# Side-chain chemistry at a helical patch of a GCN5 family acetyltransferase

A patch of hydrophobic side chains ringed by charges poses an awkward problem: a binder has to cover the greasy centre while compensating the polar groups it strips of water at the rim. Such was the site on this GCN5 family acetyltransferase from Rossellomorea marisflavi, and its partner was an 85-residue minibinder. All structures and binding effects described here were inferred by computation, not observed.

Target sequence: MILPPHNGVIVTRDFDQSRLMEIQEVYHSVGWNKHSLDVILEIYRKSNVFSMVYVDGRVRGMGRALSDGVFNAAIYDVVTHVDAQQQGLGARIMDDLLDQLAPVSCVHLIATTGNEGFYLKQGLSPLKTGMARYRNEKLEKEYLIKEK

Starting binder: MSDSEKIEKFLKKNPEKYKDLNNKQKLGAVIVAYELENQGKEYTEETIFDFMQENPDLFEGLSDEEKKKLAKKYLELMKEAKKEN

Predicted complex (target, then binder):
Amino acid sequence: MILPPHNGVIVTRDFDQSRLMEIQEVYHSVGWNKHSLDVILEIYRKSNVFSMVYVDGRVRGMGRALSDGVFNAAIYDVVTHVDAQQQGLGARIMDDLLDQLAPVSCVHLIATTGNEGFYLKQGLSPLKTGMARYRNEKLEKEYLIKEK
Amino acid sequence: MSDSEKIEKFLKKNPEKYKDLNNKQKLGAVIVAYELENQGKEYTEETIFDFMQENPDLFEGLSDEEKKKLAKKYLELMKEAKKEN
């Protein structure tokens, strides 16, 4: 017996705090286990641009940004549930975020290791002068250029 | 560790103790603790109930009497969560 398909993919630009457990499930599905419910609530309340993807009425992808609406934005946490990957949801999230940020002069992000090609296809380019400070040793080792 | 994170960890570690709460009510426990702490309000049956009245989306479908009972459960949950942590 073939089950009928559920409702399709819906993309919204609003953070819905009633969905925090579903959002947490997405983070945890990709191994991001430090995202407690109150941490997620905090970081989403401090963000002002969102792209939220629902598949069959459940959150299956997110992206968030902090923007002044004029000059700068930083994109964070473009994440899709492990069970919903390979369906183009990440590209839809990025398309929607960049559309919302079209009037903003400078839009930045830090790609996770190995995902640089994905962002190149979304029209972003590597930065020449990126600078960062990480307090977590694992992140420092992974993302910062080491001194010789 | 914040009080809201203590509640979340307690619920994960002790799933059998609050089986009568659905997921929305468990989420509500975390959010109420987070919000009252950020507002500088005491965590009491009255302040929890007032939060429920001000935020109906998380508590829809509950009568005022059911909300009062839930507020009592949230207070007991906080006490247990603090004791374990």

At the start, the binder's second helix laid Leu27, Val30, Ile31 and Tyr34 across the target's Leu20, Leu37 and Leu41, while its Glu35 paired with target Arg45. The binder's N-terminus and first helix faced target Gln24, Ser36, Leu37 and Asp38. Each round mutated the best design so far, called the reference, and was judged against it.

## Round 1: Glu8Asp and Lys26Asn

Glu8Asp and Lys26Asn were evaluated together, and the result was predicted to bind far more loosely than the reference, with no reliable binding mode. Glu8, in the binder's first helix, had hydrogen-bonded to target Gln24 and the Leu37 backbone while resting against Ser36 and Leu37. Lys26, in the second helix, only grazed target Met21. Aspartate is one methylene shorter than glutamate and may not have reached those partners, although the two mutations could not be separated.

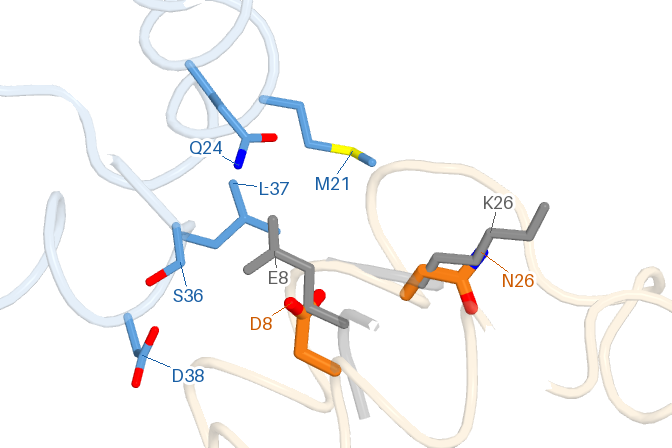
Glu8Asp and Lys26Asn beside target Met21, Gln24, Ser36, Leu37 and Asp38, with old side chains gray, new ones orange and target residues blue. Throughout, dashed lines are the polar contacts of just the one model drawn; the text follows the consensus of the predictions, so the two can differ.

## Round 2: Ser4Asp and Leu27Tyr

With Ser4Asp and Leu27Tyr, predicted binding fell sharply, and the complex could not be modelled with confidence. Binder Ser4 had hydrogen-bonded to target Asp38, so the mutation brought a carboxylate up to another carboxylate. Binder Leu27 had lain against target Ser18 and Leu20, where tyrosine may have been too bulky. Either could account for the loss.

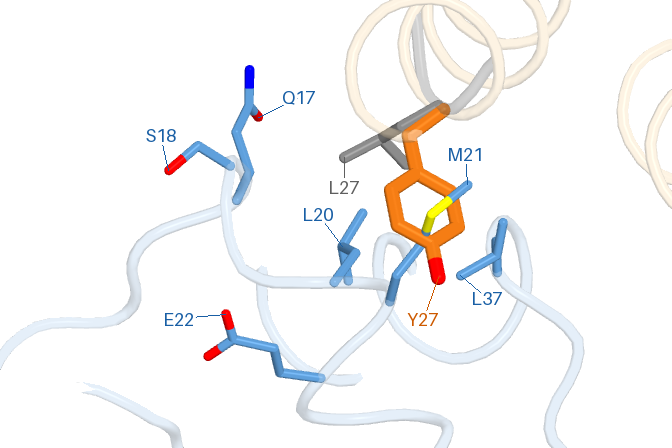
Leu27Tyr near target Ser18, Leu20, Met21 and Leu37, with the two binders superposed.

## Round 3: Asn23Asp

There was reason to expect that Asn23Asp made binding much stronger. Both amide and acid, early in the binder's second helix, packed against target Met21, so the local contact did not explain the gain. The new interactions lay in a binder loop, where Asn55 and Asp57 each hydrogen-bonded to target Gln17, though Asp57 also approached the like-charged target Asp16. Aspartate often stabilizes the first turn of a helix and may have subtly adjusted how the binder sat. This design became the reference.

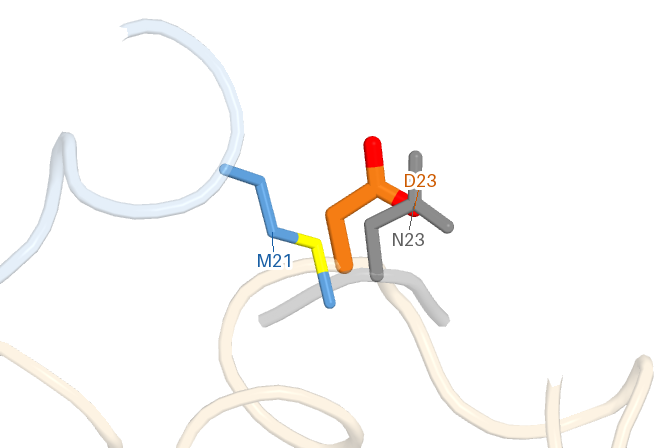
Asn23Asp beside target Met21.

## Round 4: Glu8Leu and Tyr34Phe

After Glu8Leu and Tyr34Phe, the predicted affinity was far lower, and no convincing complex emerged. Both mutations removed hydrogen-bonding groups. Leucine could not replace the bonds from binder Glu8 to target Gln24 and the Leu37 backbone. Phenylalanine kept the ring that had covered target Asp38, Leu41 and Glu42, but lacked the hydroxyl for bonding to Glu42. Their separate costs were unknown.

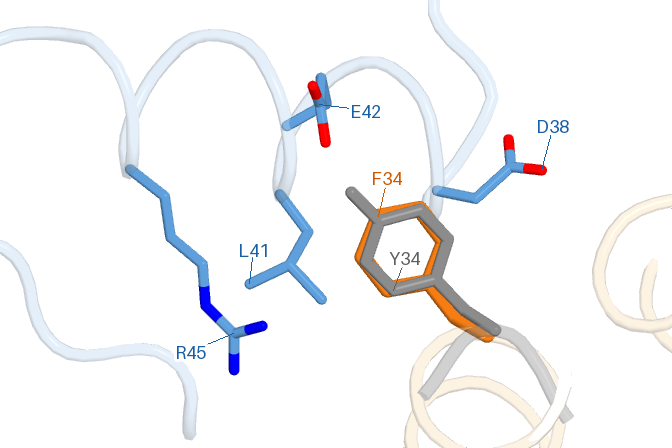
Tyr34Phe near target Asp38, Leu41, Glu42 and Arg45, with the two binders superposed.

## Round 5: Glu35Ser and Asp57Asn

The next pair, Glu35Ser and Asp57Asn, gave what was predicted to be a much looser binder, without a dependable pose. Serine could not maintain the salt bridge from binder Glu35 to target Arg45. Asparagine at binder position 57 should have eased repulsion from target Asp16 and might still have bonded to Gln17. That made the salt bridge the likelier culprit, though not a proven one.

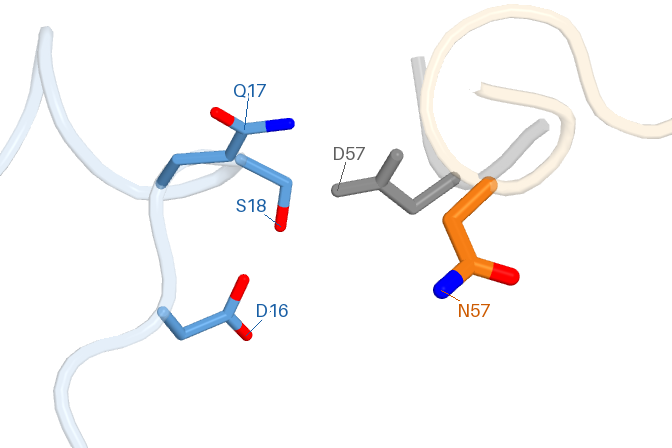
Asp57Asn near target Asp16, Gln17 and Ser18, with the two binders superposed.

## Round 6: Ile31Tyr and Asp57Leu

Binding after Ile31Tyr and Asp57Leu was, by prediction, greatly reduced, and the binder docked differently. Its Ile31 had sat on target Leu20 and Leu41; the tyrosine instead touched Leu20, Met21 and Leu37 and hydrogen-bonded to the backbone of Gln17 and Ser18. Binder residue 57 left target Gln17 for Asp38 and Glu42. These contacts belonged to another arrangement, so they were not additions to the existing interface.

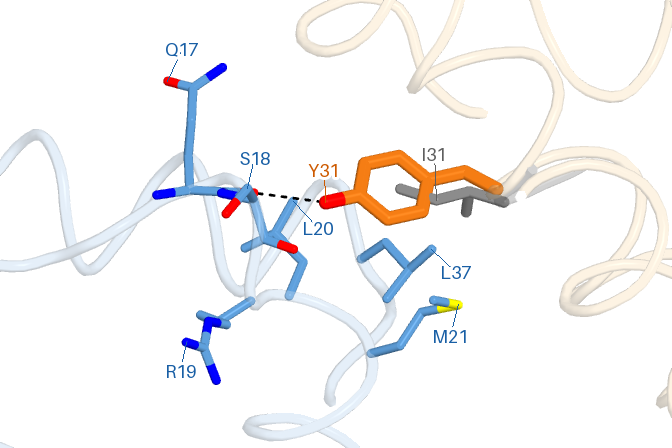
Ile31Tyr near target Gln17, Ser18, Leu20, Met21 and Leu37, with the two binders superposed.

## Round 7: Asp57Leu

Asp57Leu alone was expected to make binding far weaker. The pose changed again, with binder Leu57 against target Asp38 and Glu42 and its backbone bonded to Asp38. This mutation was thus sufficient for a large loss without Ile31Tyr. The aspartate's hydrogen bond to target Gln17, or its influence on the loop's shape, apparently outweighed its proximity to Asp16.

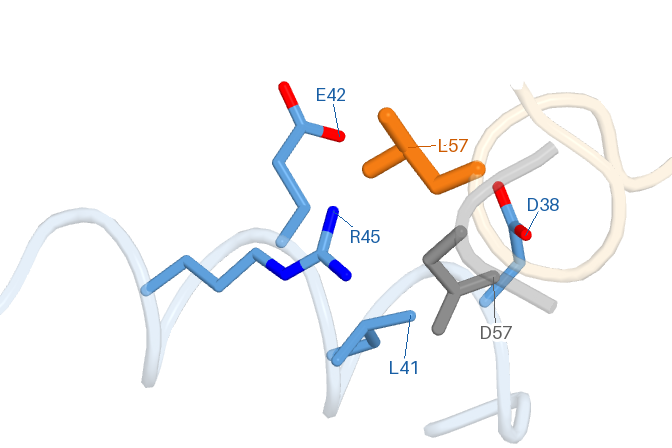
Asp57Leu near target Asp38, Leu41, Glu42 and Arg45, with the two binders superposed.

## Round 8: Ser2Phe

After Ser2Phe, the computed affinity was much lower. Near the binder's N-terminus, a hydrogen bond to target Asp38 gave way to simple packing, and a phenyl ring is a poor partner for a carboxylate. Farther off, binder Leu27 lost contact with target Leu37, Asn55 lost its bond to target Gln17, and Asp57 was no longer close to target Asp16. The ring seemed to have disturbed the seating of the whole binder.

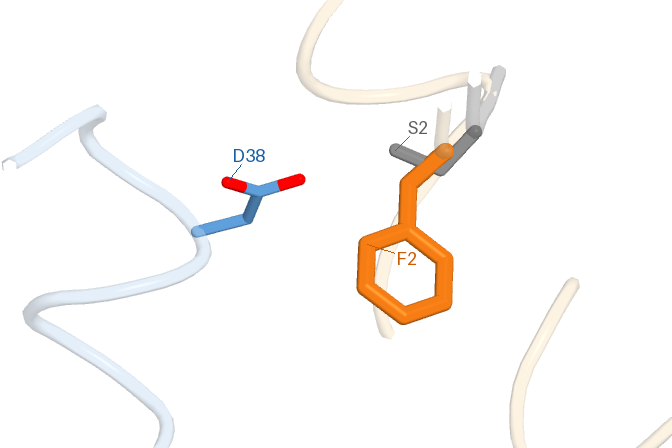
Ser2Phe beside target Asp38.

## Round 9: Val30Ile

Val30Ile came under test, and the resulting binder was predicted to be far looser, with no well-defined placement. Val30, in the binder's second helix, had packed against target Leu37. Isoleucine is also hydrophobic and beta-branched, and adds just one carbon, which suggested that there was very little spare room here.

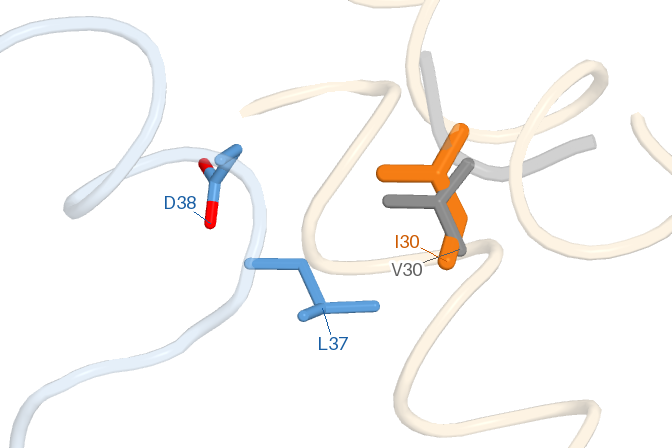
Val30Ile beside target Leu37 and Asp38.

## Round 10: Val30Leu and Leu58Ser

With Val30Leu and Leu58Ser, modelled binding was greatly reduced and the docking uncertain. Leucine again enlarged the binder side chain facing target Leu37, consistent with crowding. However, serine also removed most of Leu58, a binder loop residue that had rested on target Ser18, so both could have contributed.

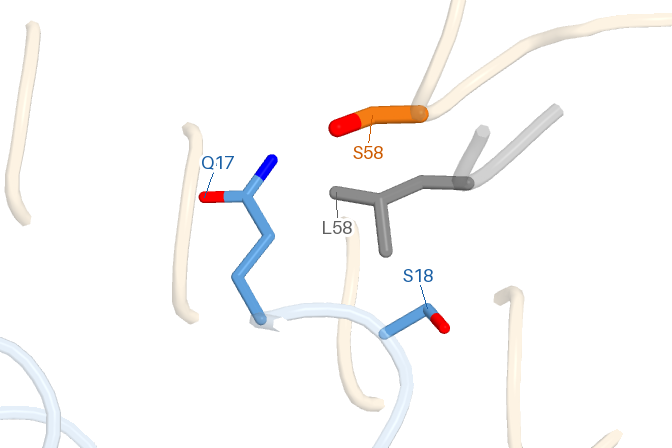
Leu58Ser near target Gln17 and Ser18, with the two binders superposed.

## Round 11: Ser2Gly and Lys12Ser

There were grounds to expect much weaker binding from Ser2Gly and Lys12Ser, which yielded no credible complex. Lys12, in the binder's first helix, had only brushed target Gln24 and His28. Glycine, like phenylalanine before it, lacked the hydroxyl that binder Ser2 offered target Asp38. That missing bond fitted both results, though an effect of Lys12Ser could not be excluded.

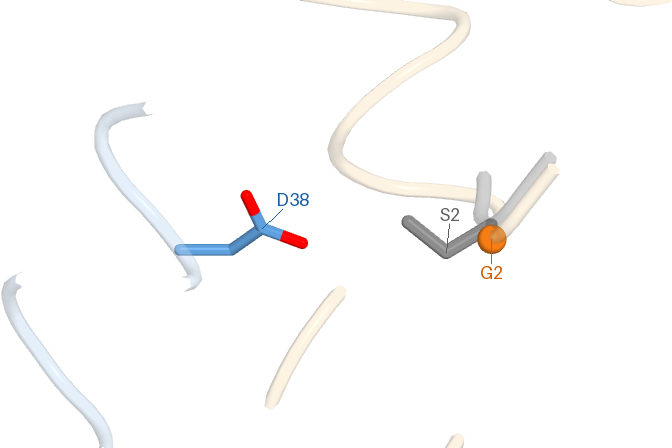
Ser2Gly beside target Asp38.

## Round 12: Tyr34Leu

After Tyr34Leu, the predicted affinity was far lower, and the binder took up a different position. Its tyrosine had spanned target Asp38, Leu41 and Glu42, whereas the leucine ended up by Gln17 and Ser18. Hydrophobicity alone was apparently insufficient; the broad ring, its hydroxyl or both probably held the helix in place.

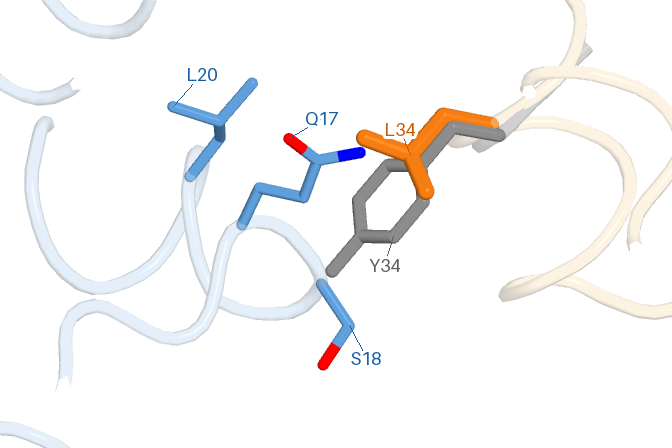
Tyr34Leu near target Gln17, Ser18 and Leu20, with the two binders superposed.

## Round 13: Val32Ala and Glu35Asp

Val32Ala and Glu35Asp were assessed together, and the product was predicted to bind more tightly than the reference. Binder position 32 made no persistent target contact before or after. The shorter acid at 35 kept the salt bridge to target Arg45, and binder Ile31 gained contact with target Gln17. The second helix may have settled a little differently, but neither mutation could be credited alone. Both were carried forward in the new reference.

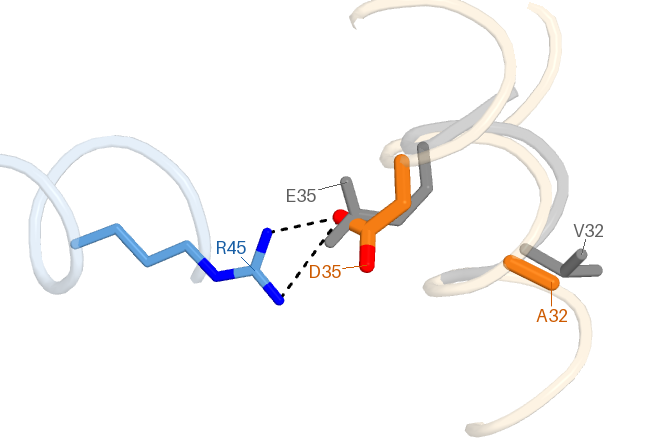
Val32Ala and Glu35Asp, with target Arg45.

## Round 14: Ile31Tyr and Glu60Lys

Predicted binding after Ile31Tyr and Glu60Lys dropped steeply, leaving no trustworthy pose. Glu60, in a binder loop, had no lasting contact with the target, while Ile31 nestled among target Gln17, Leu20 and Leu41. An oversized ring at 31 was the simpler explanation, although tyrosine was never tried there by itself.

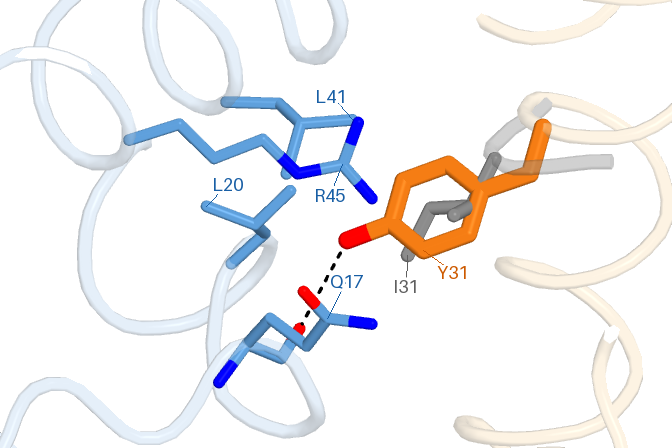
Ile31Tyr beside target Gln17, Leu20, Leu41 and Arg45.

## Round 15: Glu8Arg and Tyr34Glu

Glu8Arg and Tyr34Glu were expected to weaken binding greatly, and the binder could not be placed reliably. Arginine might have seemed a good match for the nearby target Asp38, but it cannot accept hydrogen bonds as binder Glu8 could at Gln24 and the Leu37 backbone. Binder Tyr34, by now simply packing against target Leu41 and Glu42, became an acid facing an acid. Either change could have been responsible.

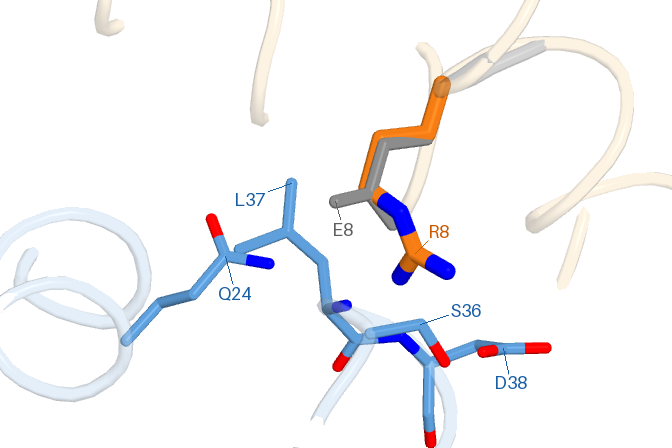
Glu8Arg near target Gln24, Ser36, Leu37 and Asp38, with the two binders superposed.

## Round 16: Glu37Lys and Met78Ile

After Glu37Lys and Met78Ile, the computed affinity was higher. Neither position, in the binder's second and fourth helices respectively, touched the target consistently before or after, and binder Ser4 actually lost its hydrogen bond to target Asp38. The contacts therefore did not explain the gain. Less negative charge near an acidic site, or better internal packing, were only possibilities. This design became the reference.

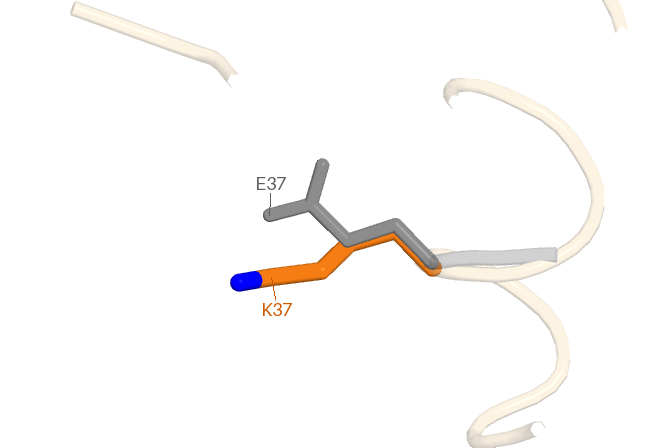
Glu37Lys on the binder, with no target residue near enough to be drawn.

## Round 17: Tyr34Asp and Asp35Tyr

The swap of Tyr34Asp and Asp35Tyr produced a binder predicted to be far looser, with no secure binding mode. It replaced the ring covering target Leu41 and Glu42 with a carboxylate, and the acid paired with target Arg45 with a neutral ring. The composition was unchanged, but each group probably now faced an unsuitable partner.

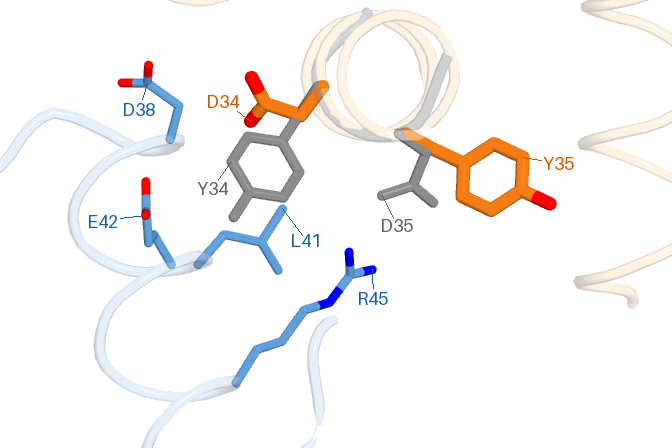
Tyr34Asp and Asp35Tyr near target Asp38, Leu41, Glu42 and Arg45, with the two binders superposed.

## The best design and what the target wants

The best design came from round 16 and carried Asn23Asp, Val32Ala, Glu35Asp, Glu37Lys and Met78Ile. It was predicted to bind far better than the starting binder, with a confidently modelled interface.

Final binder: MSDSEKIEKFLKKNPEKYKDLNDKQKLGAVIAAYDLKNQGKEYTEETIFDFMQENPDLFEGLSDEEKKKLAKKYLELIKEAKKEN

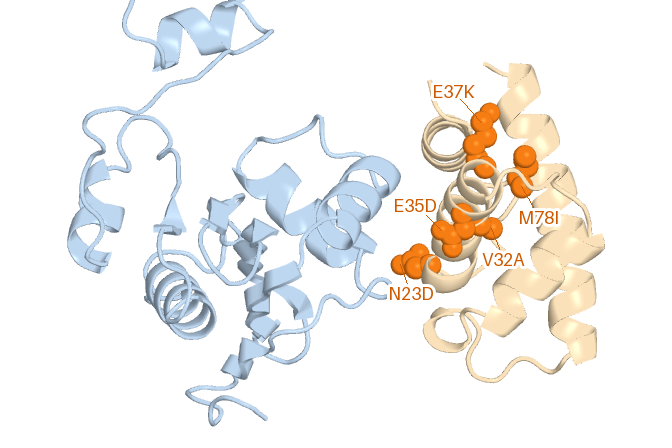
The whole final complex, with the target pale blue, the binder pale orange and side chains that differ from the start as orange spheres.

The predictions favored a closely fitted hydrophobic centre: binder Leu27, Val30 and Ile31 over target Leu20, Leu37 and Leu41, with Tyr34 covering Leu41 and Glu42. Valine at 30 and tyrosine at 34 had the most direct support, since single substitutions at each were very costly.

Around that centre, they favored specific polar partners: Ser2 for target Asp38, Glu8 for target Gln24 and the Leu37 backbone, an acid at 35 for target Arg45, and Asn55 and Asp57 for target Gln17, with Leu58 resting on target Ser18. Aspartate was preferred to asparagine at 23, beside target Met21. The evidence for positions 8, 27, 31, 35 and 58 came only from paired mutations.

The predictions argued against enlarging the central aliphatic side chains, replacing hydrogen-bonding residues with hydrophobic ones, and adding acids directly opposite target Asp38 or Glu42. The favored changes either preserved an existing contact or lay away from the interface.